# Side-chain replacements in a minibinder against an ArnR1-like domain

A largely helical site that mixes aliphatic and aromatic side chains with charged and amide groups poses a double problem: a binder must cover the nonpolar surface while leaving the polar groups either hydrated or paired. Here the site belonged to an ArnR1-like winged helix-turn-helix domain-containing protein from unclassified Nitrososphaerota, and the binder was an 83-residue minibinder.

Target sequence: MHSRDSQEIIAEILRGSLSSVNLTRIIYKVCLTYAQTKKYLQLLQKNDLIKYDNRIKLYVTTDKGKKYLQIYDEIAQSLSRRQLENIKEMSYTPENKR

Starting binder sequence: MKKLIKELIEILKKSGGEFAVLAEKAKELYEIMFGGDDDDDDDDDDDDDDAAVIIISFFLLIAKNMDGHAKKKIKRKIKKALS

Here is the predicted structure of the unmutated complex.
């Protein structure tokens, strides 16, 4: 059992909102409650990572949010590569007893 | 909070290797979240706590993948700042 980090949830919201989407679509994408999803969206709006057009009730990731998402993906990819290297080293060491 | 983030960037930079690259990415995030509109001297800002928390969460993510004294120092500084 695992839970997603806040950074992963934020990235999923920003990625899913690259094209204009409504709130229901975002809730479906991130699999959170209505209240939890609204909290993340308010945080992202306050920081100008996402925009909300209240005339048409759609969210869209801003240019700032796209840059954030790109940096998140680069960090996550680098860390995943490092974890894989650590796993390989551990497997090699414990198995070969002397 | 901005001061903490700058300190954390420096710790990561001094760790070298891929963590120095990650420090540069963290600096880009800082500039995205706090810079770009005004280059003012206003660095007292309780209003930016939400932005700082977002960036600090990246340092926690990075620290999970570190070892040694730098990991411990980063975690200690964040814990102290959030207490």
């Amino acid at each position: 059992m695992h839970s997603r980090d806040s950074q992963e949830i934020i990235a999923e919201i920003l990625r899913g909102s690259l094209s204009s989407v409504n709130l229901t679509r975002i809730i479906y994408k991130v699999c959170l409650t209505y209240a939890q999803t609204k909290k993340y969206l308010q945080l992202l709006q306050k920081n100008d990572l996402i925009k909300y057009d209240n005339r048409i009730k759609l969210y869209v990731t801003t240019d700032k949010g796209k840059k954030y998402l790109q940096i998140y993906d680069e960090i996550a990819q680098s860390l995943s590569r490092r974890q894989l290297e650590n796993i390989k080293e551990m497997s090699y060491t414990p198995e070969n007893k002397r | 909070m901005k001061k903490l983030i700058k300190e954390l960037i420096e710790i990561l930079k001094k760790s070298g290797g891929e963590f120095a690259v990650l420090a540069e990415k963290a600096k880009e995030l800082y500039e995205i979240m706090f810079g770009g509109d005004d280059d003012d001297d206003d660095d007292d800002d309780d209003d930016d706590d939400d932005a700082a928390v977002i960036i600090i969460s990246f340092f926690l993510l990075i620290a999970k993948n570190m070892d040694g004294h730098a990991k411990k120092k980063i975690k200690r500084k964040i814990k102290k700042a959030l207490s």

All structures and effects on binding described here were computed, not measured.

The starting binder met the target through helices 2 and 3. On helix 2, Phe19 lay against target Arg82, Leu22 against target Ile75, and Leu29 against target Tyr68 and Ile71. On helix 3, Phe58 contacted target Gln7, Tyr68, Tyr72 and Ile75. A script chose the replacements, all in the binder, and each candidate was built from and compared with the current lead, initially this starting design.

## 1. M33F

For M33F, the prediction was improved binding relative to the starting design. Binder Met33, on helix 2, had rested against target Asn47 and Leu49. Phenylalanine kept both contacts and also reached target Tyr68, suggesting that a broad, rigid ring filled this patch better than a flexible thioether.

Elsewhere, binder Glu28, Ile32 and Asp47 gained contacts with target Ile71, Tyr68 and Lys46, respectively, while binder Lys64 lost its salt bridge to target Asp5. M33F was carried forward.

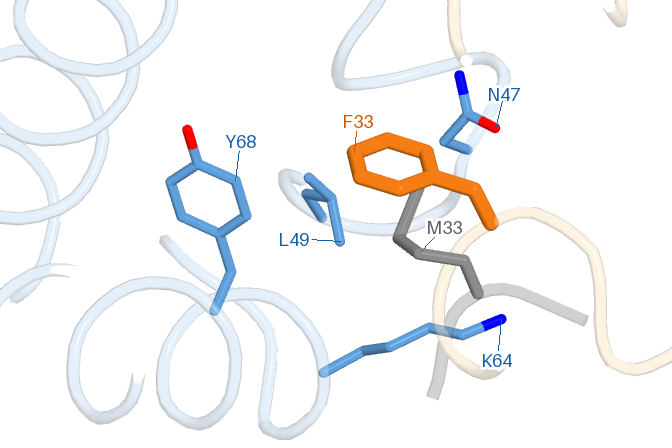
M33F, with the old side chain in gray, the new one in orange, and target Asn47, Leu49, Lys64 and Tyr68 in blue. Dashes in these pictures mark polar contacts in a single prediction; only those that persist from model to model count as bonds in the text.

## 2. S83N

The model indicated that S83N likely had little effect on binding. Neither serine nor asparagine formed a lasting contact with the target from the binder's C-terminus, and the current lead was retained.

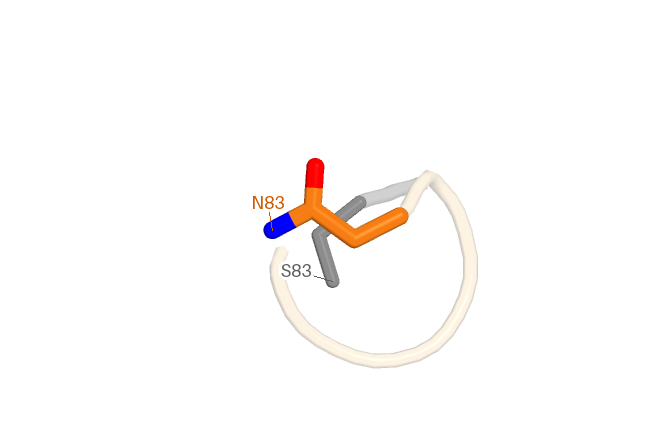
S83N, with no target residue near enough to be drawn.

## 3. E18R, E28A, I32F and N65Y

Together, E18R, E28A, I32F and N65Y were predicted to render the binder far less potent than the current lead. Binder Glu18 had formed salt bridges with target Arg81 and Arg82. Arginine instead hydrogen-bonded to the backbone of target Leu79 and brought a like charge close to target Arg82. Binder Ala28 gave up the salt bridge to target Lys67 and the contact with target Ile71.

Binder Phe32 added target Leu49 to its neighbours, and binder Tyr65 stayed against target Leu79. The salt bridge from binder Asp47 to target Lys46 also disappeared. Disrupted charge pairing was a plausible cause, although no replacement was isolated, and none was kept.

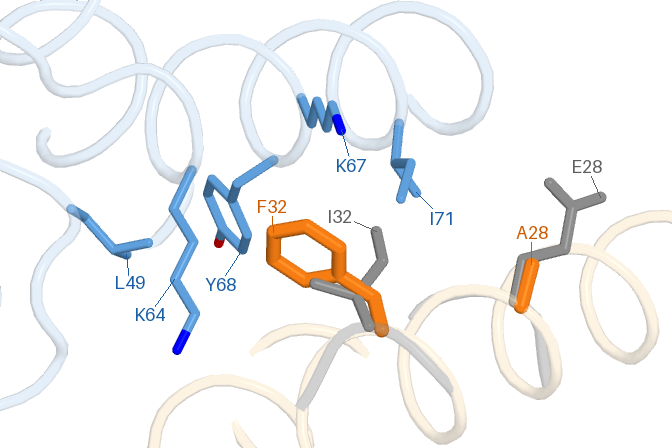
I32F and E28A near target Leu49, Lys64, Lys67, Tyr68 and Ile71, with the old binder laid onto the new pose.

## 4. D47N, D50L, I54V and K64R

In sum, D47N, D50L, I54V and K64R amounted to a neutral change in predicted binding. Binder Asn47 lost the salt bridge to target Lys46, while binder Arg64 formed one with target Asp5. Binder Leu50 settled against target Lys39, Tyr40 and Leu43, and binder Val54 exchanged target Leu43 and Tyr68 for Gln7. Gains and losses may have cancelled, and the current lead stood.

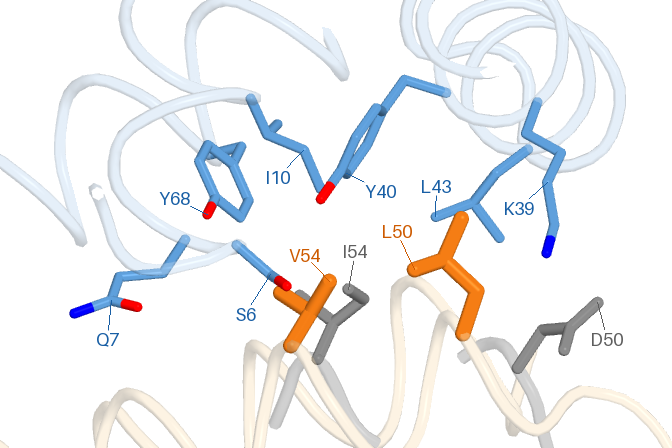
I54V and D50L among target Ser6, Gln7, Ile10, Lys39, Tyr40, Leu43 and Tyr68.

## 5. I62V

According to the prediction, I62V made the binder worse at holding the target. Binder Ile62 had only grazed target Ile75 and Leu79, and valine, one carbon smaller, grazed Leu79 alone. Thinner nonpolar coverage may have mattered, but such faint contacts explained the result poorly, especially as binder Asn65 gained contact with target Arg82. Isoleucine was retained.

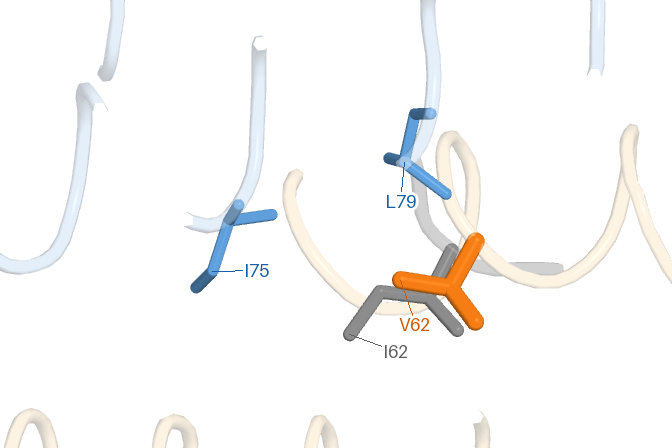
I62V beside target Ile75 and Leu79.

## 6. F19M, F33Y, D47E and D50N

For F19M, F33Y, D47E and D50N, the prediction was greatly weakened binding. The complex could not be modelled reliably, so the new contacts were unknown. In the current lead, binder Phe33 sat against target Asn47, Leu49 and Tyr68, where an added hydroxyl might have been buried without a partner. The other replacements altered residues facing target Arg82, Lys46 and Leu43, leaving the cause unresolved. The candidate was dropped.

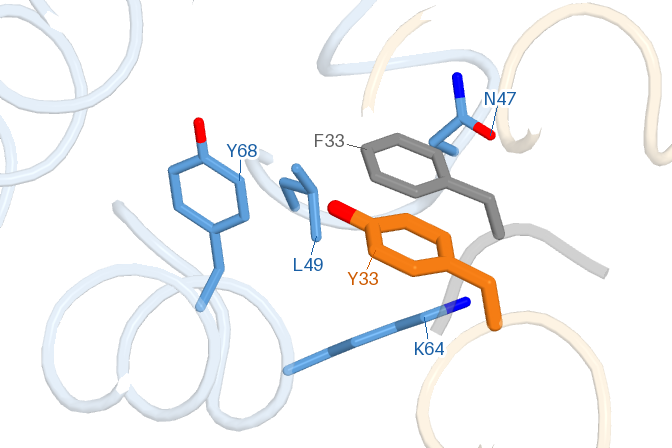
F33Y with target Asn47, Leu49, Lys64 and Tyr68.

## 7. F19W, L29K, A51S and N65A

By the model's account, F19W, L29K, A51S and N65A likely diminished binding severely. No dependable bound arrangement emerged, and the set was discarded. Binder Leu29 had covered target Tyr68 and Ile71, where lysine would presumably pay a price for dehydrating its charge. Added bulk beside target Arg82, from binder Trp19, or reduced reach toward target Leu79, from binder Ala65, could also have contributed.

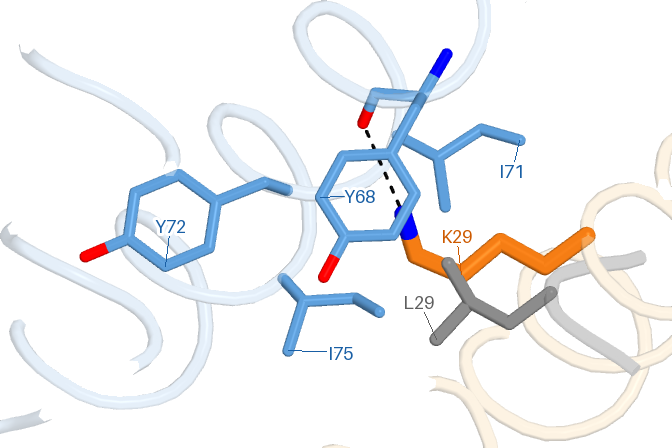
L29K with target Tyr68, Ile71, Tyr72 and Ile75.

## 8. F19M

F19M was expected to leave the binder about as potent as the current lead. Methionine lay against target Arg82 as phenylalanine had, so this contact apparently did not require a ring. The result also suggested that F19M alone did not account for candidate 6. Binder Phe19 was kept.

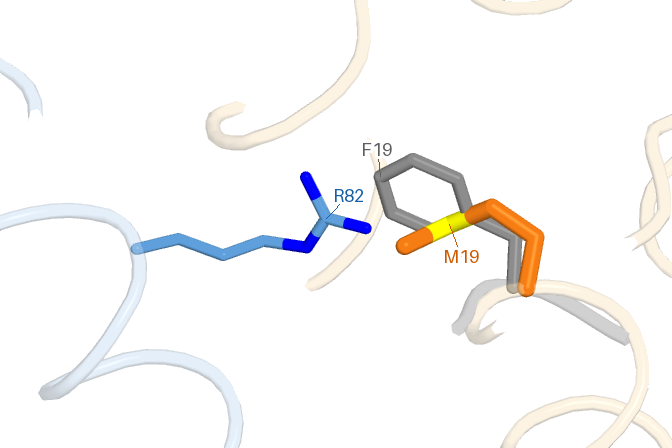
F19M beside target Arg82.

## 9. L22I, A51R, I54D and I62L

Overall, L22I, A51R, I54D and I62L were a large predicted setback. The binder could not be placed on the target with confidence. Its Ile54 had contacted target Ile10, Leu43 and Tyr68, a nonpolar setting poorly suited to a carboxylate. That made I54D a reasonable suspect, although the set also introduced a bulky cation at binder position 51 and reshaped the side chains at 22 and 62, near target Ile75. Nothing was carried forward.

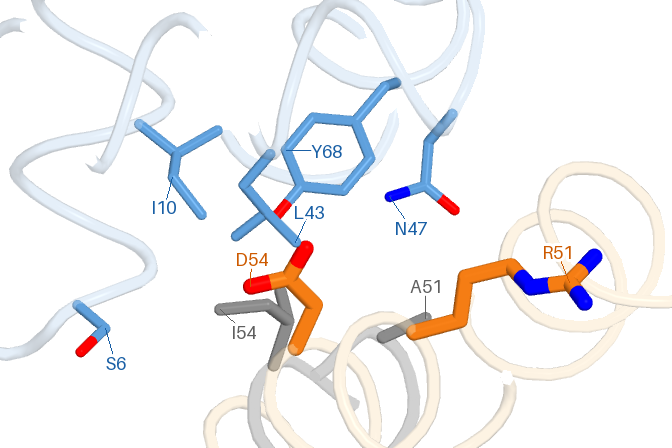
I54D and A51R with target Ser6, Ile10, Leu43, Asn47 and Tyr68.

## 10. L8Q, D50L, L61M and S83N

As predicted by the model, L8Q, D50L, L61M and S83N left the binder less able to hold the target. Binder Leu50 rested on target Leu43, which aspartate had only brushed, and binder Met61 preserved the contact with target Leu79. Binder positions 8 and 83 made no persistent target contact before or after.

The contacts therefore did not explain the loss. Glutamine in helix 1 might have disturbed the binder's own packing, but this was not tested separately. The current lead remained.

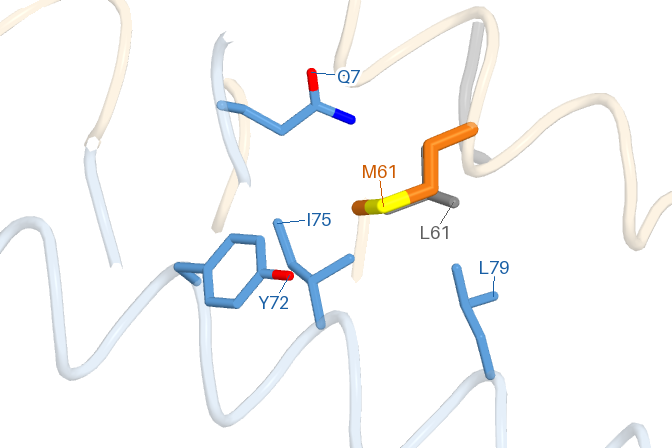
L61M with target Gln7, Tyr72, Ile75 and Leu79.

## 11. D44L, I54V, L61M and N65H

For D44L, I54V, L61M and N65H, computed binding improved relative to the current lead. Binder Leu61 had touched only target Leu79, whereas methionine also reached target Gln7 and Ile75. Binder His65 kept target Leu79, added target Gln83 and formed a backbone hydrogen bond with target Arg82. Binder Ile62 now packed against target Ile75. Binder Val54 retained target Ile10 and Tyr68 but lost Leu43, and the binder's loop residue Leu44 made no stable contact.

Broader coverage by helix 3 probably helped, but no single replacement could be credited, and I54V and L61M had each appeared in a candidate that brought no gain. All four were carried forward with M33F.

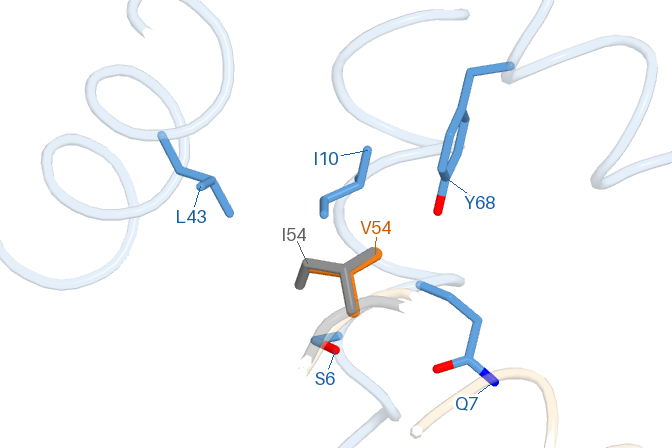
I54V with target Ser6, Gln7, Ile10, Leu43 and Tyr68.

## 12. D38E

The model suggested that D38E likely left binding as it was. The replacement preserved the charge of a binder loop residue that did not engage the target. Binder His65 lost its contact with target Gln83 at no evident cost. D38E was not adopted.

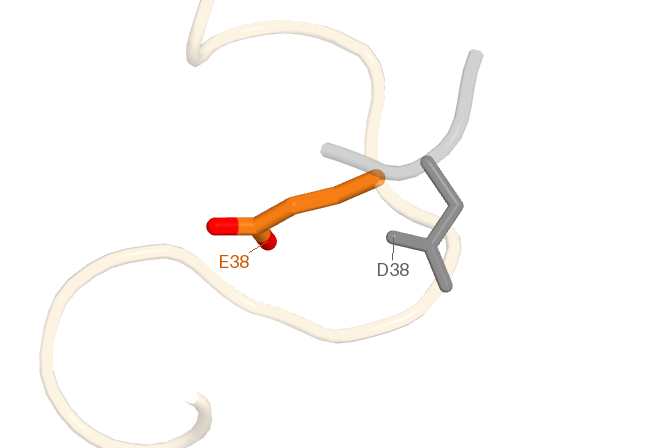
D38E, with the old binder laid onto the new pose and no target residue close enough to be drawn.

## 13. K75F

With K75F, the binder was predicted to be roughly as potent as the current lead. Neither lysine nor phenylalanine engaged the target from binder helix 4, so the ring apparently had no target surface to cover. Lysine was retained.

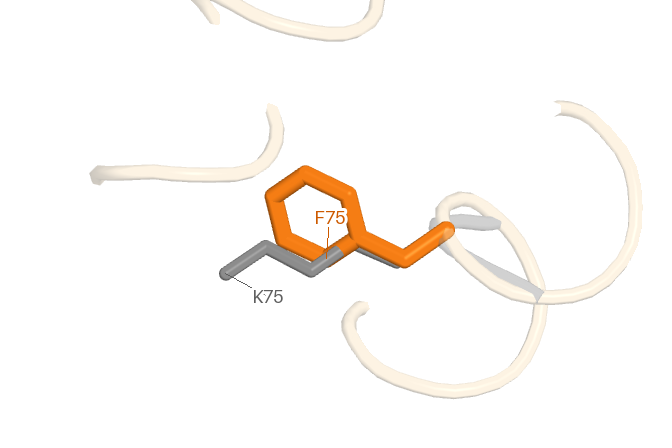
K75F, with no target residue within drawing distance.

## 14. E18L, L29V, I32V and M61Q

On balance, E18L, L29V, I32V and M61Q were neutral for modelled binding. Binder Leu18 traded the salt bridge with target Arg82 for packing against it. Binder Val29 still covered target Tyr68 and Ile71, while binder Val32 shifted from target Lys67 and Tyr68 to Leu49 and Lys64, keeping its backbone hydrogen bond to the latter.

Binder Gln61 lost target Ile75 but kept Leu79 and hydrogen-bonded to target Gln7. These alternative interactions may have offset the losses. The current lead was unchanged.

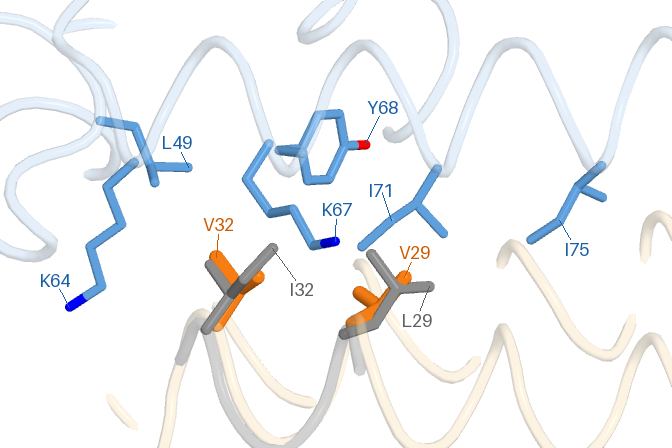
I32V and L29V with target Leu49, Lys64, Lys67, Tyr68, Ile71 and Ile75.

## 15. A23G

According to the prediction, A23G made the binder no better or worse at holding the target. Neither residue made a sustained target contact. Glycine often destabilizes helices, but no penalty was apparent here, even though binder His65 again lost target Gln83. Alanine stayed.

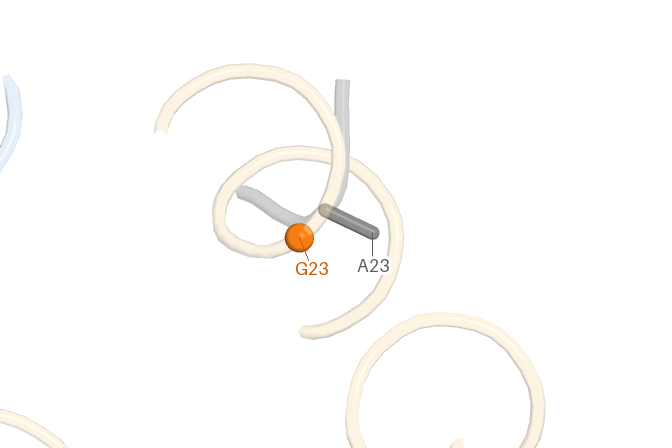
A23G, with no target residue near enough to be shown.

## 16. F33S

For F33S, computed binding was far weaker than that of the current lead. Binder Phe33 had packed against target Asn47, Leu49 and Tyr68, whereas the small, polar serine only skimmed these residues and target Lys64. Neighbouring binder Ile32 also lost target Tyr68. The order of phenylalanine, then methionine, then serine suggested that this patch rewarded nonpolar bulk able to reach the tyrosine. Phenylalanine was kept.

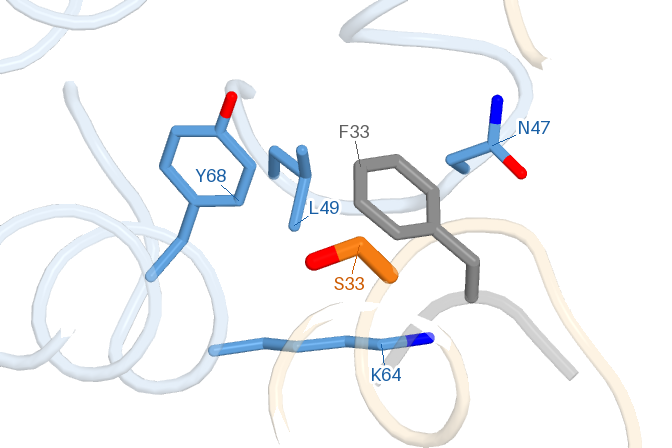
F33S with target Asn47, Leu49, Lys64 and Tyr68.

## 17. H65Q

Judging from the model, H65Q likely had no appreciable effect on binding. Glutamine maintained the contact with target Leu79 and the backbone hydrogen bond with target Arg82, but not the contact with target Gln83. As in candidates 12 and 15, that last contact seemed dispensable. Histidine remained.

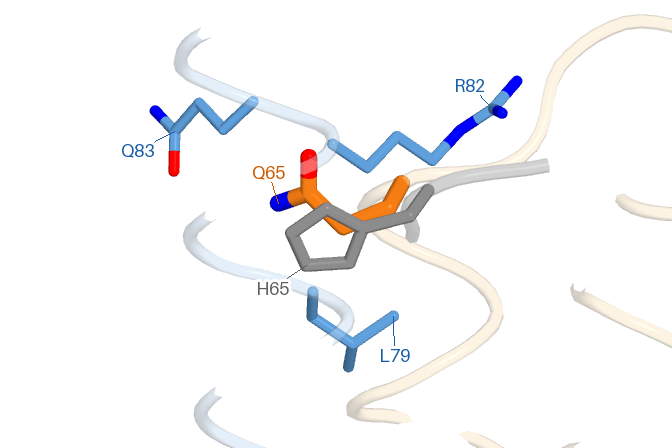
H65Q with target Leu79, Arg82 and Gln83.

## 18. L22Y, F33Y, D47H and F58R

L22Y, F33Y, D47H and F58R were predicted to make the binder much less potent than the current lead. No trustworthy complex was obtained, and the set was rejected. Binder Phe58 had nestled among target Gln7, Tyr68, Tyr72 and Ile75, where arginine would probably bury a charge. The set also enlarged binder Leu22 beside target Ile75, removed the acidic partner of target Lys46 and repeated F33Y from candidate 6, so the loss could not be assigned to one position.

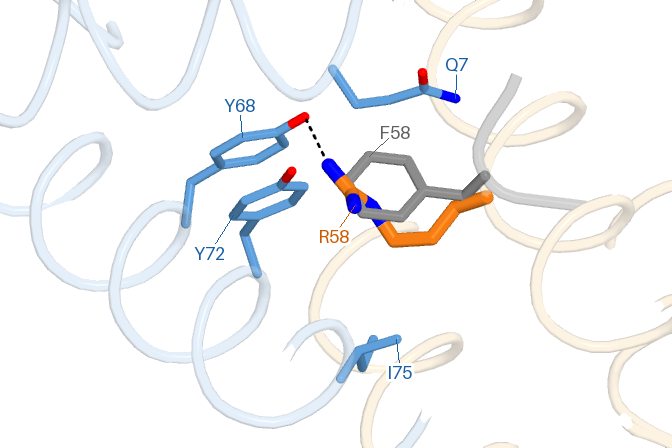
F58R with target Gln7, Tyr68, Tyr72 and Ile75.

## Final design

Candidate 11 was the best design overall, carrying M33F, D44L, I54V, L61M and N65H. It was predicted to bind far better than the starting design, and its interface was modelled with confidence.

Final binder sequence: MKKLIKELIEILKKSGGEFAVLAEKAKELYEIFFGGDDDDDDDLDDDDDDAAVVIISFFLMIAKHMDGHAKKKIKRKIKKALS

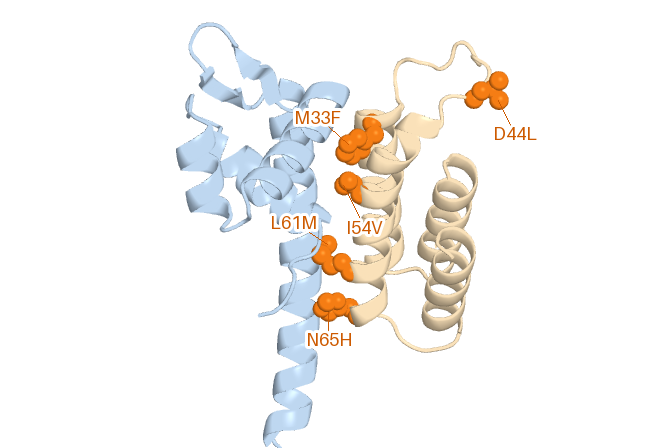
The whole final complex, with the target in pale blue, the binder in pale orange and the side chains that differ from the start as orange spheres.

## What the predictions favored

The predictions favored a nonpolar face on binder helices 2 and 3, laid across target Ile10, Leu49, Tyr68, Ile71, Tyr72, Ile75 and Leu79. Single replacements most clearly supported phenylalanine at binder position 33, and also favored isoleucine over valine at 62. The rest of this face comprised aliphatic side chains at binder positions 22, 29, 32 and 54, phenylalanine at 58 and methionine at 61, all varied only in combinations. Within those combinations, valine was tolerated at 29, 32 and 54, and glutamine at 61.

Around this face, the favored design paired binder Glu18, Glu28 and Asp47 with target Arg82, Lys67 and Lys46, respectively, and binder Lys25 with target Glu74, although the bridges from positions 18 and 47 were each lost in a neutral candidate. Binder Ser57 hydrogen-bonded with target Ser6 and Gln7. Binder position 19 accepted phenylalanine or methionine, and 65 accepted histidine or glutamine. Single replacements away from the interface gained nothing.

The predictions argued most directly against a small polar residue at binder position 33. On the less certain evidence of combined replacements, they also argued against tyrosine there, a positive charge facing target Arg82, and charged side chains at binder positions 29, 54 and 58.